# Swapping side chains on a minibinder for Rtt106

Our target was the PH domain of the histone chaperone Rtt106 from Saccharomyces cerevisiae.

Target sequence: INSFHLQCHRGTKEGTLYFLPDHIIFGFKKPILLFDASDIESITYSSITRLTFNASLVTKDGEKYEFSMIDQTEYAKIDDYVKRK

Starting binder: GSSVIKFVPDERIYSKLSDEEVRELQERVFEENGISSGEEFLEKFAEYADKYYYEEFILRRLQ

Here is the predicted structure of the unmutated complex.
Amino acid sequence: INSFHLQCHRGTKEGTLYFLPDHIIFGFKKPILLFDASDIESITYSSITRLTFNASLVTKDGEKYEFSMIDQTEYAKIDDYVKRK
Amino acid sequence: GSSVIKFVPDERIYSKLSDEEVRELQERVFEENGISSGEEFLEKFAEYADKYYYEEFILRRLQ
């Protein structure tokens, strides 16, 4: 599956990450964040428990975005996306 | 400048929508449109939100 979405938090904001062929979107009321996949330096994982983990997105110009409370069942999809990038 | 686009929707509409309504509209955009790009997603979401607002908050008041 090339495109998918998952629930997460960004700080106090409960939202949805959409993984598209050329973009990642953090969907929320406002602002909505649009990341060009070509501008992403890395996505790394932390705070791993049995149920959830965090993903840290770093852009090539050095900005850092932390997404939390991601269900462990979503890990494989994110990792497949990251490896194809 | 920042490589991340920060999109802020029309406040007039968004002041009336709950977080859950926004999530549901965005999921419908993703599922119903075969989105090929982030720009298309944002455009379609704006269209869906405007229609939802008109139908739920304008037309209902006229009934």

Every structure and outcome here was computed, and none was measured.

## Gly34Pro

Let's begin in a binder loop, with Gly34Pro. The glycine had no lasting contact with the target. Honestly, this mutant looked like a step backward in the prediction. Proline made no lasting contact either, so the contacts offered no explanation, and the starting design remained the incumbent.

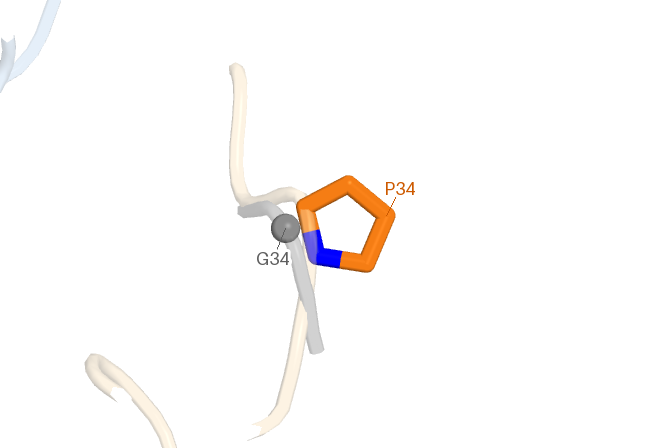
Gly34Pro, with no target residue near enough to draw; close-ups show old side chains in gray, new ones in orange and target residues in blue. Dashes in these pictures mark polar contacts in a single prediction; the text counts only contacts that most of the models share.

## Asp19Glu

Asp19Glu lengthened an acid in the binder's second helix that only grazed target Lys29. The modelled binder gripped about the same. Glutamate reached target Phe28 and Lys29, but that extra contact apparently added little, and the incumbent stayed.

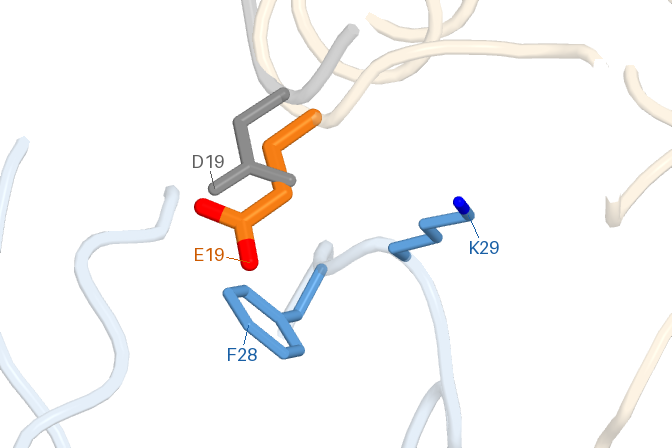
Asp19Glu beside target Phe28 and Lys29.

## Arg28Lys, Gly34Pro and Ser36Leu

This variant combined Arg28Lys, Gly34Pro and Ser36Leu, at positions with no persistent target contact. It was predicted to bind more tightly and became the incumbent.

Lys28 stayed clear, Pro34 brushed target Ile1 and Ser3, and Leu36 brushed target Leu20 and Pro21. Binder Ile35 reached target Ile1, and binder Glu39 gained a hydrogen bond to target His23, although binder Glu27 lost one to target Gln7. Perhaps the loop settled differently. Remember that proline alone had hurt, so we could credit only the combination.

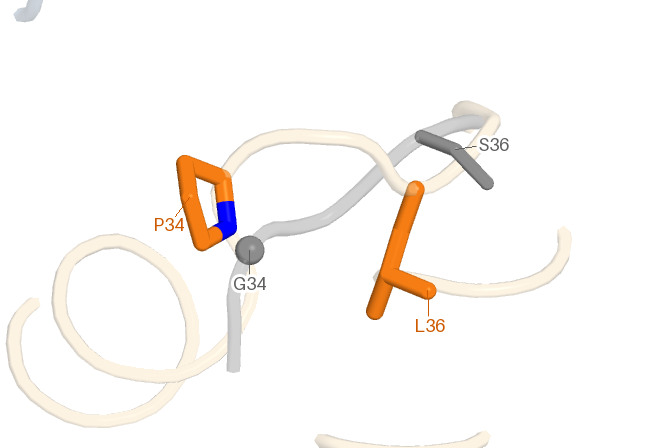
Gly34Pro and Ser36Leu, with no target residue near enough to draw.

## Lys6Ala, Val8Trp and Phe30Tyr

Next came Lys6Ala, Val8Trp and Phe30Tyr. Lys6 lay against target Leu33, Val8 against target Lys30 and Pro31, and Phe30 among target Ser3, Phe4, His5, Tyr18 and Leu20. Computationally, this looked like a big step backward, and we dropped it.

Ala6 touched target Pro31 instead, while Trp8 and Tyr30 kept their neighbours, the tyrosine adding hydrogen bonds to the backbone of target Ser3 and Phe4. Lost packing or crowding could have outweighed those bonds.

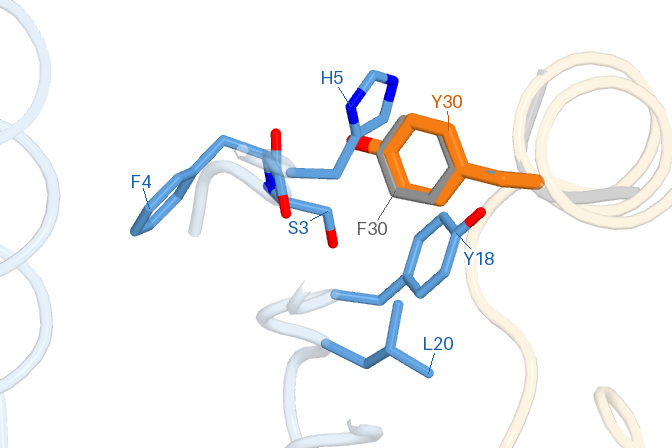
Phe30Tyr among target Ser3, Phe4, His5, Tyr18 and Leu20.

## Gln26Leu

Gln26Leu replaced a residue that rested on target Tyr18 and Gly27 and hydrogen-bonded to the backbone of target Phe28. With this swap, the modelled binder gripped better, giving us a new incumbent.

Leucine gave up the bond and kept the packing. An aromatic ring beside a glycine probably suited a nonpolar side chain better than an amide. Meanwhile, binder Leu42 shifted from target Ile32 to Ile25, and binder Lys6 picked up target Pro31.

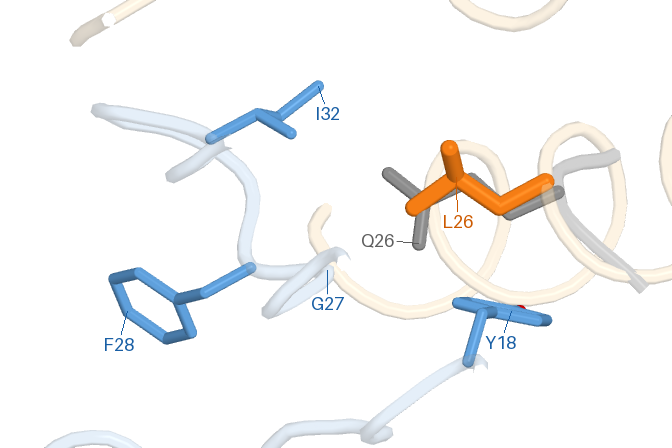
Gln26Leu beside target Tyr18, Gly27, Phe28 and Ile32.

## Lys6Ala and Leu42Val

Lys6Ala and Leu42Val both shortened side chains. Lys6 touched target Pro31 and Leu33, and Leu42 touched target Ile25 and Leu34. This sequence was predicted to bind far more loosely and was discarded.

Alanine lost target Leu33, valine lost target Ile25, and binder Ser2 lost its hydrogen bond to target Glu63. Either shortening may have left hydrophobic surface uncovered.

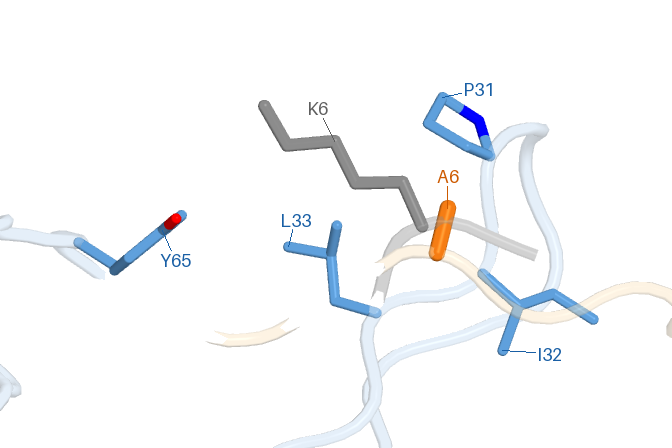
Lys6Ala near target Pro31, Ile32, Leu33 and Tyr65.

## Leu26Phe, Glu39Ser and Phe41Leu

Now consider Leu26Phe, Glu39Ser and Phe41Leu. Leu26 sat on target Tyr18 and Gly27, Glu39 hydrogen-bonded to target His23, and Phe41 covered target Tyr18, Leu20 and Ile25. In the prediction, this was a major setback, and the incumbent held.

The variant could not be placed reliably, leaving no contacts to read. Reshaping both hydrophobic residues around target Tyr18 might have spoiled the fit.

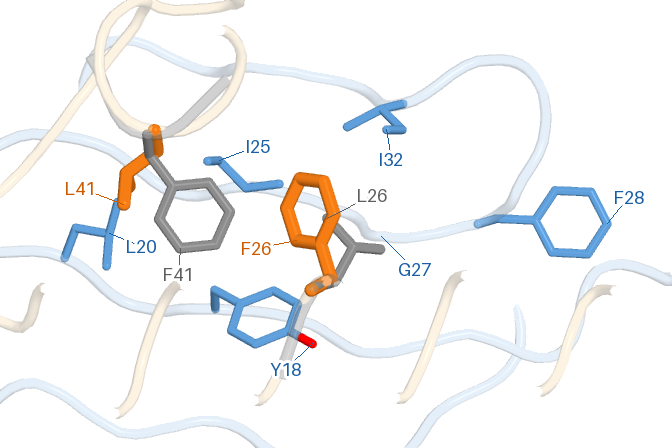
Leu26Phe and Phe41Leu, laid onto the earlier design's pose, near target Tyr18, Leu20, Ile25 and Gly27.

## Tyr14Arg

Tyr14Arg changed a first-helix residue that lay against target Lys29 and hydrogen-bonded to its backbone. The modelled binder gripped far worse, so we kept tyrosine.

Arginine lost that packing and the bond to the target's backbone, and brought positive charge close to target Lys30. Binder Glu11 also lost its salt bridge to that lysine. Repulsion probably compounded the loss of the tyrosine's contacts.

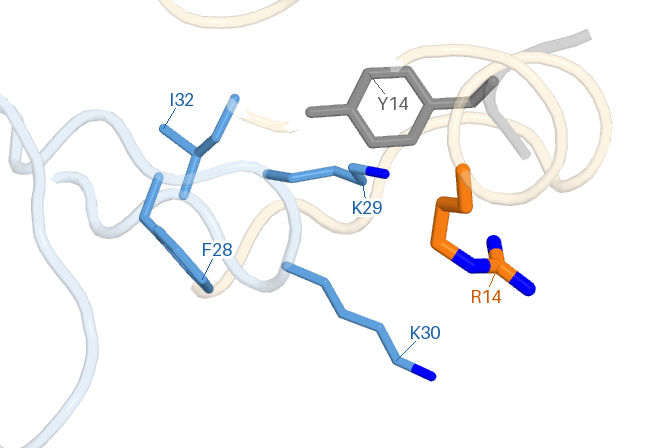
Tyr14Arg near target Phe28, Lys29, Lys30 and Ile32.

## Leu26Lys and Phe45Leu

Leu26Lys and Phe45Leu altered the residues resting on target Tyr18 and Gly27, and on target Ile32, respectively. Predicted binding was much looser, and neither swap was kept.

No trustworthy binding arrangement emerged. Charge at a nonpolar site, thinner cover over the isoleucine, or both could have been responsible.

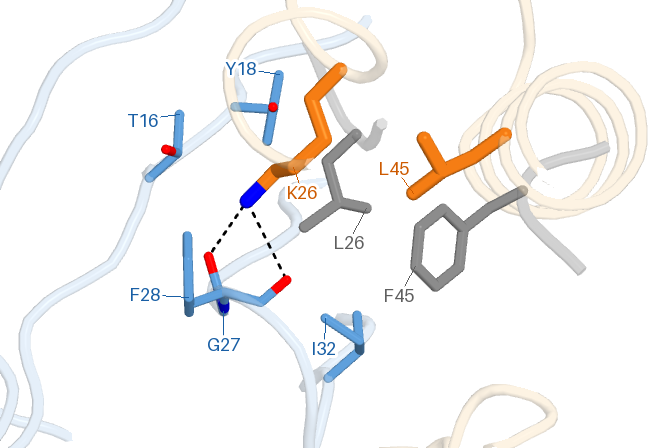
Leu26Lys and Phe45Leu near target Tyr18, Gly27, Phe28 and Ile32.

## Ser2Tyr

Ser2Tyr took us to the binder's N-terminus, where serine hydrogen-bonded to target Glu63. Honestly, the computed result looked like a long step backward, and serine stayed.

Tyrosine lost that bond and merely skimmed target Asp61, while binder Ser3 lost its backbone hydrogen bond to the same aspartate. The ring was probably too bulky for this acidic corner.

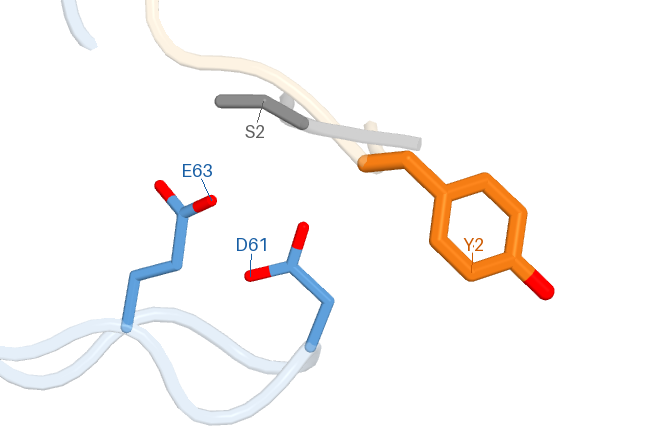
Ser2Tyr beside target Asp61 and Glu63.

## Leu17Val, Asp19Glu and Leu36Phe

Here we had Leu17Val, Asp19Glu and Leu36Phe. Leu17's backbone hydrogen-bonded to target Lys29, Asp19 grazed that lysine, and Leu36 grazed target Leu20. The predicted grip was far worse, leaving the incumbent in place.

Glu19 gained a salt bridge to target Lys29, and Phe36 remained peripheral. But Val17 lost contact, and binder Tyr14 lost its bond to target Lys29's backbone. Branched valine may have distorted the loop, though this variant could not isolate it.

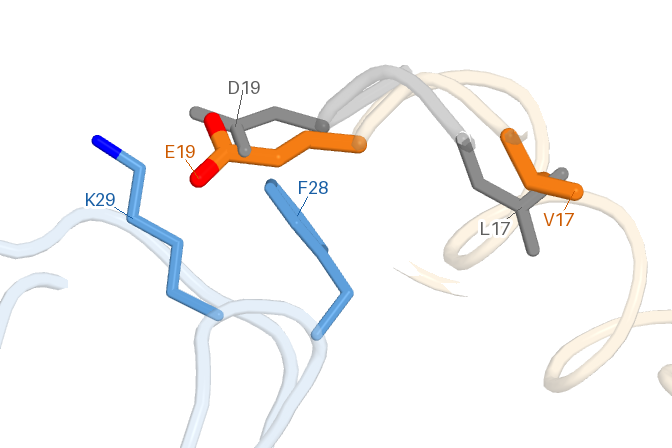
Asp19Glu and Leu17Val near target Phe28 and Lys29.

## Glu27Tyr

Glu27Tyr changed a residue whose backbone hydrogen-bonded to target Tyr18. The sequence was expected to bind about as tightly as the incumbent, which stayed. Tyrosine added contact with target His5 and preserved the bond, suggesting that the backbone mattered more here than the side chain.

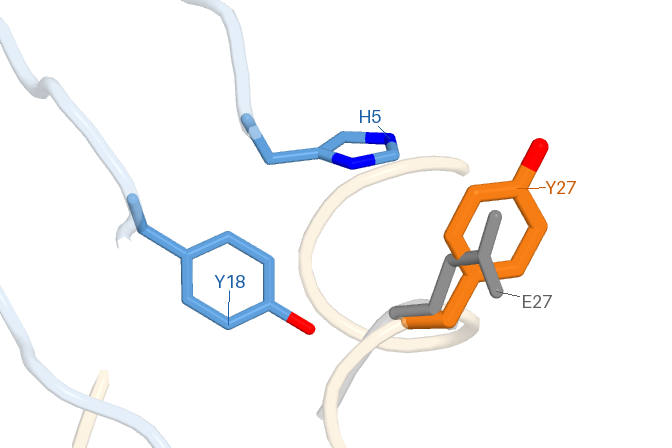
Glu27Tyr beside target His5 and Tyr18.

## Glu11Phe and Glu27Arg

Glu11Phe and Glu27Arg replaced the acid salt-bridged to target Lys30 and the acid whose backbone bonded to target Tyr18. The modelled pair looked like a severe setback and was dropped.

Arg27 kept the backbone bond, whereas Phe11 had no lasting contact. I would suspect the lost salt bridge, without clearing the arginine.

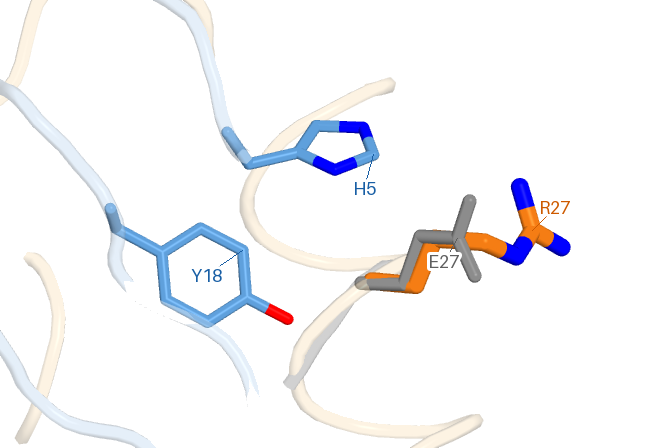
Glu27Arg beside target His5 and Tyr18.

## Glu27Gln and Pro34Phe

With Glu27Gln came Pro34Phe. Glu27 had its backbone bond to target Tyr18, and Pro34 lightly touched target Ile1 and Ser3. The modelled binder gripped worse, so neither carried forward.

Glutamine kept the bond and reached target His5, while phenylalanine lost touch with the target. Since position 27 had tolerated tyrosine, the loop swap seemed the likelier cause.

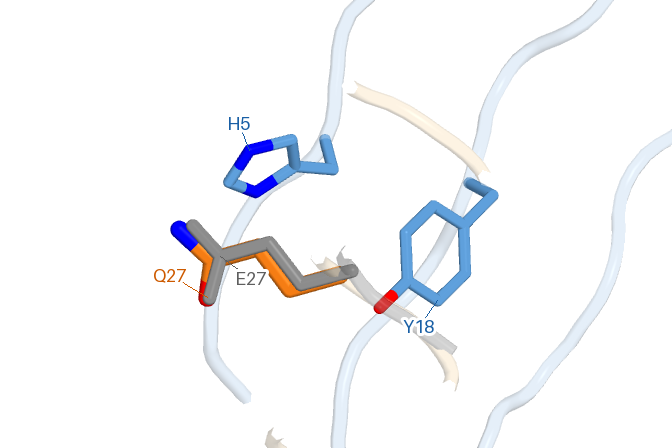
Glu27Gln beside target His5 and Tyr18.

## Tyr14Trp and Glu39Arg

Tyr14Trp and Glu39Arg replaced hydrogen-bond partners of the target's Lys29 backbone and His23, respectively. This sequence was predicted to bind far more loosely, and the incumbent stood.

Tryptophan still lay against target Lys29 but, like arginine before it, lost the bond to that residue's backbone. Arg39 lost target His23 and only brushed target Leu34. Either missing bond could have mattered.

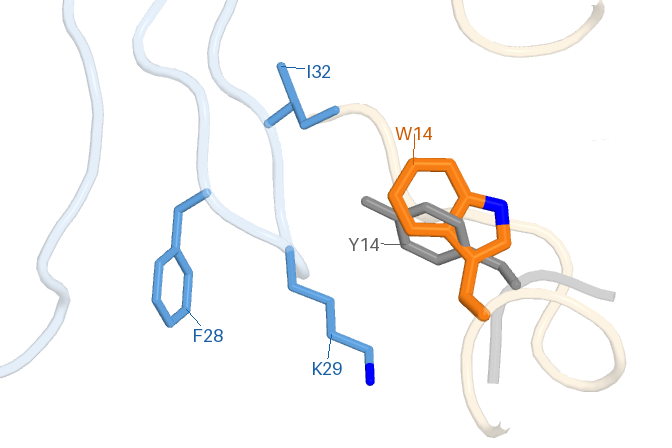
Tyr14Trp near target Phe28, Lys29 and Ile32.

## Asp19Glu and Arg23Gln

Asp19Glu returned alongside Arg23Gln. Asp19 had just skimmed target Lys29, and Arg23 target Gln7 and Tyr18. Honestly, this looked like an improvement in the prediction, and it became the incumbent.

Glu19 lay against target Phe28 and Lys29, while Gln23 hydrogen-bonded to target Thr16 and the backbone of target Gly27. Asp19Glu alone had been a wash, which pointed toward the glutamine's bonds, but Arg23Gln was never tried by itself.

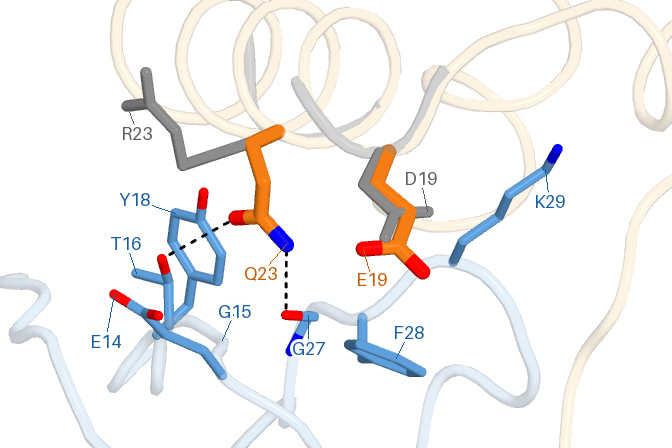
Arg23Gln and Asp19Glu near target Thr16, Gly27, Phe28 and Lys29.

## What this target wants

That last variant was the best overall, with a confidently modelled interface and far better predicted binding than the start. It carried Asp19Glu, Arg23Gln, Gln26Leu, Arg28Lys, Gly34Pro and Ser36Leu.

Final binder: GSSVIKFVPDERIYSKLSEEEVQELLEKVFEENPILSGEEFLEKFAEYADKYYYEEFILRRLQ

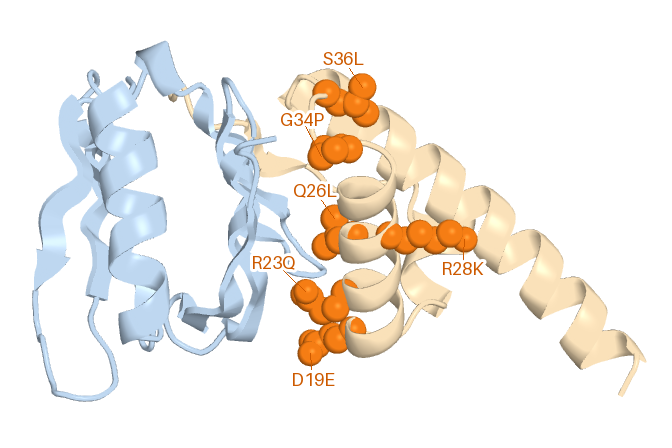
The final complex, with the target in pale blue, the binder in pale orange and side chains that differ from the start as orange spheres.

So what did the predictions favor? They favored a binder strand pairing through Ile5 and Phe7 with target Leu34 and Ile32, preceded by a small hydrogen-bonding Ser2 at target Glu63. Binder Leu26, Phe30 and Phe41 supplied nonpolar cover around target Tyr18, with Leu42 and Phe45 extending it over target Ile25 and Ile32.

At target Lys29 and Lys30, they favored binder Tyr14, the backbone of Leu17 and an acid at position 11. Binder Gln23 and Glu39 offered polar partners to target Thr16 and His23, although much of this evidence came from combined swaps.

The predictions argued against bulk at binder position 2, positive charge near the target's lysines and, less certainly, trimming binder Lys6 or the hydrophobic side chains. Extra contact alone, as at binder positions 19 and 27, was no guarantee of better predicted binding.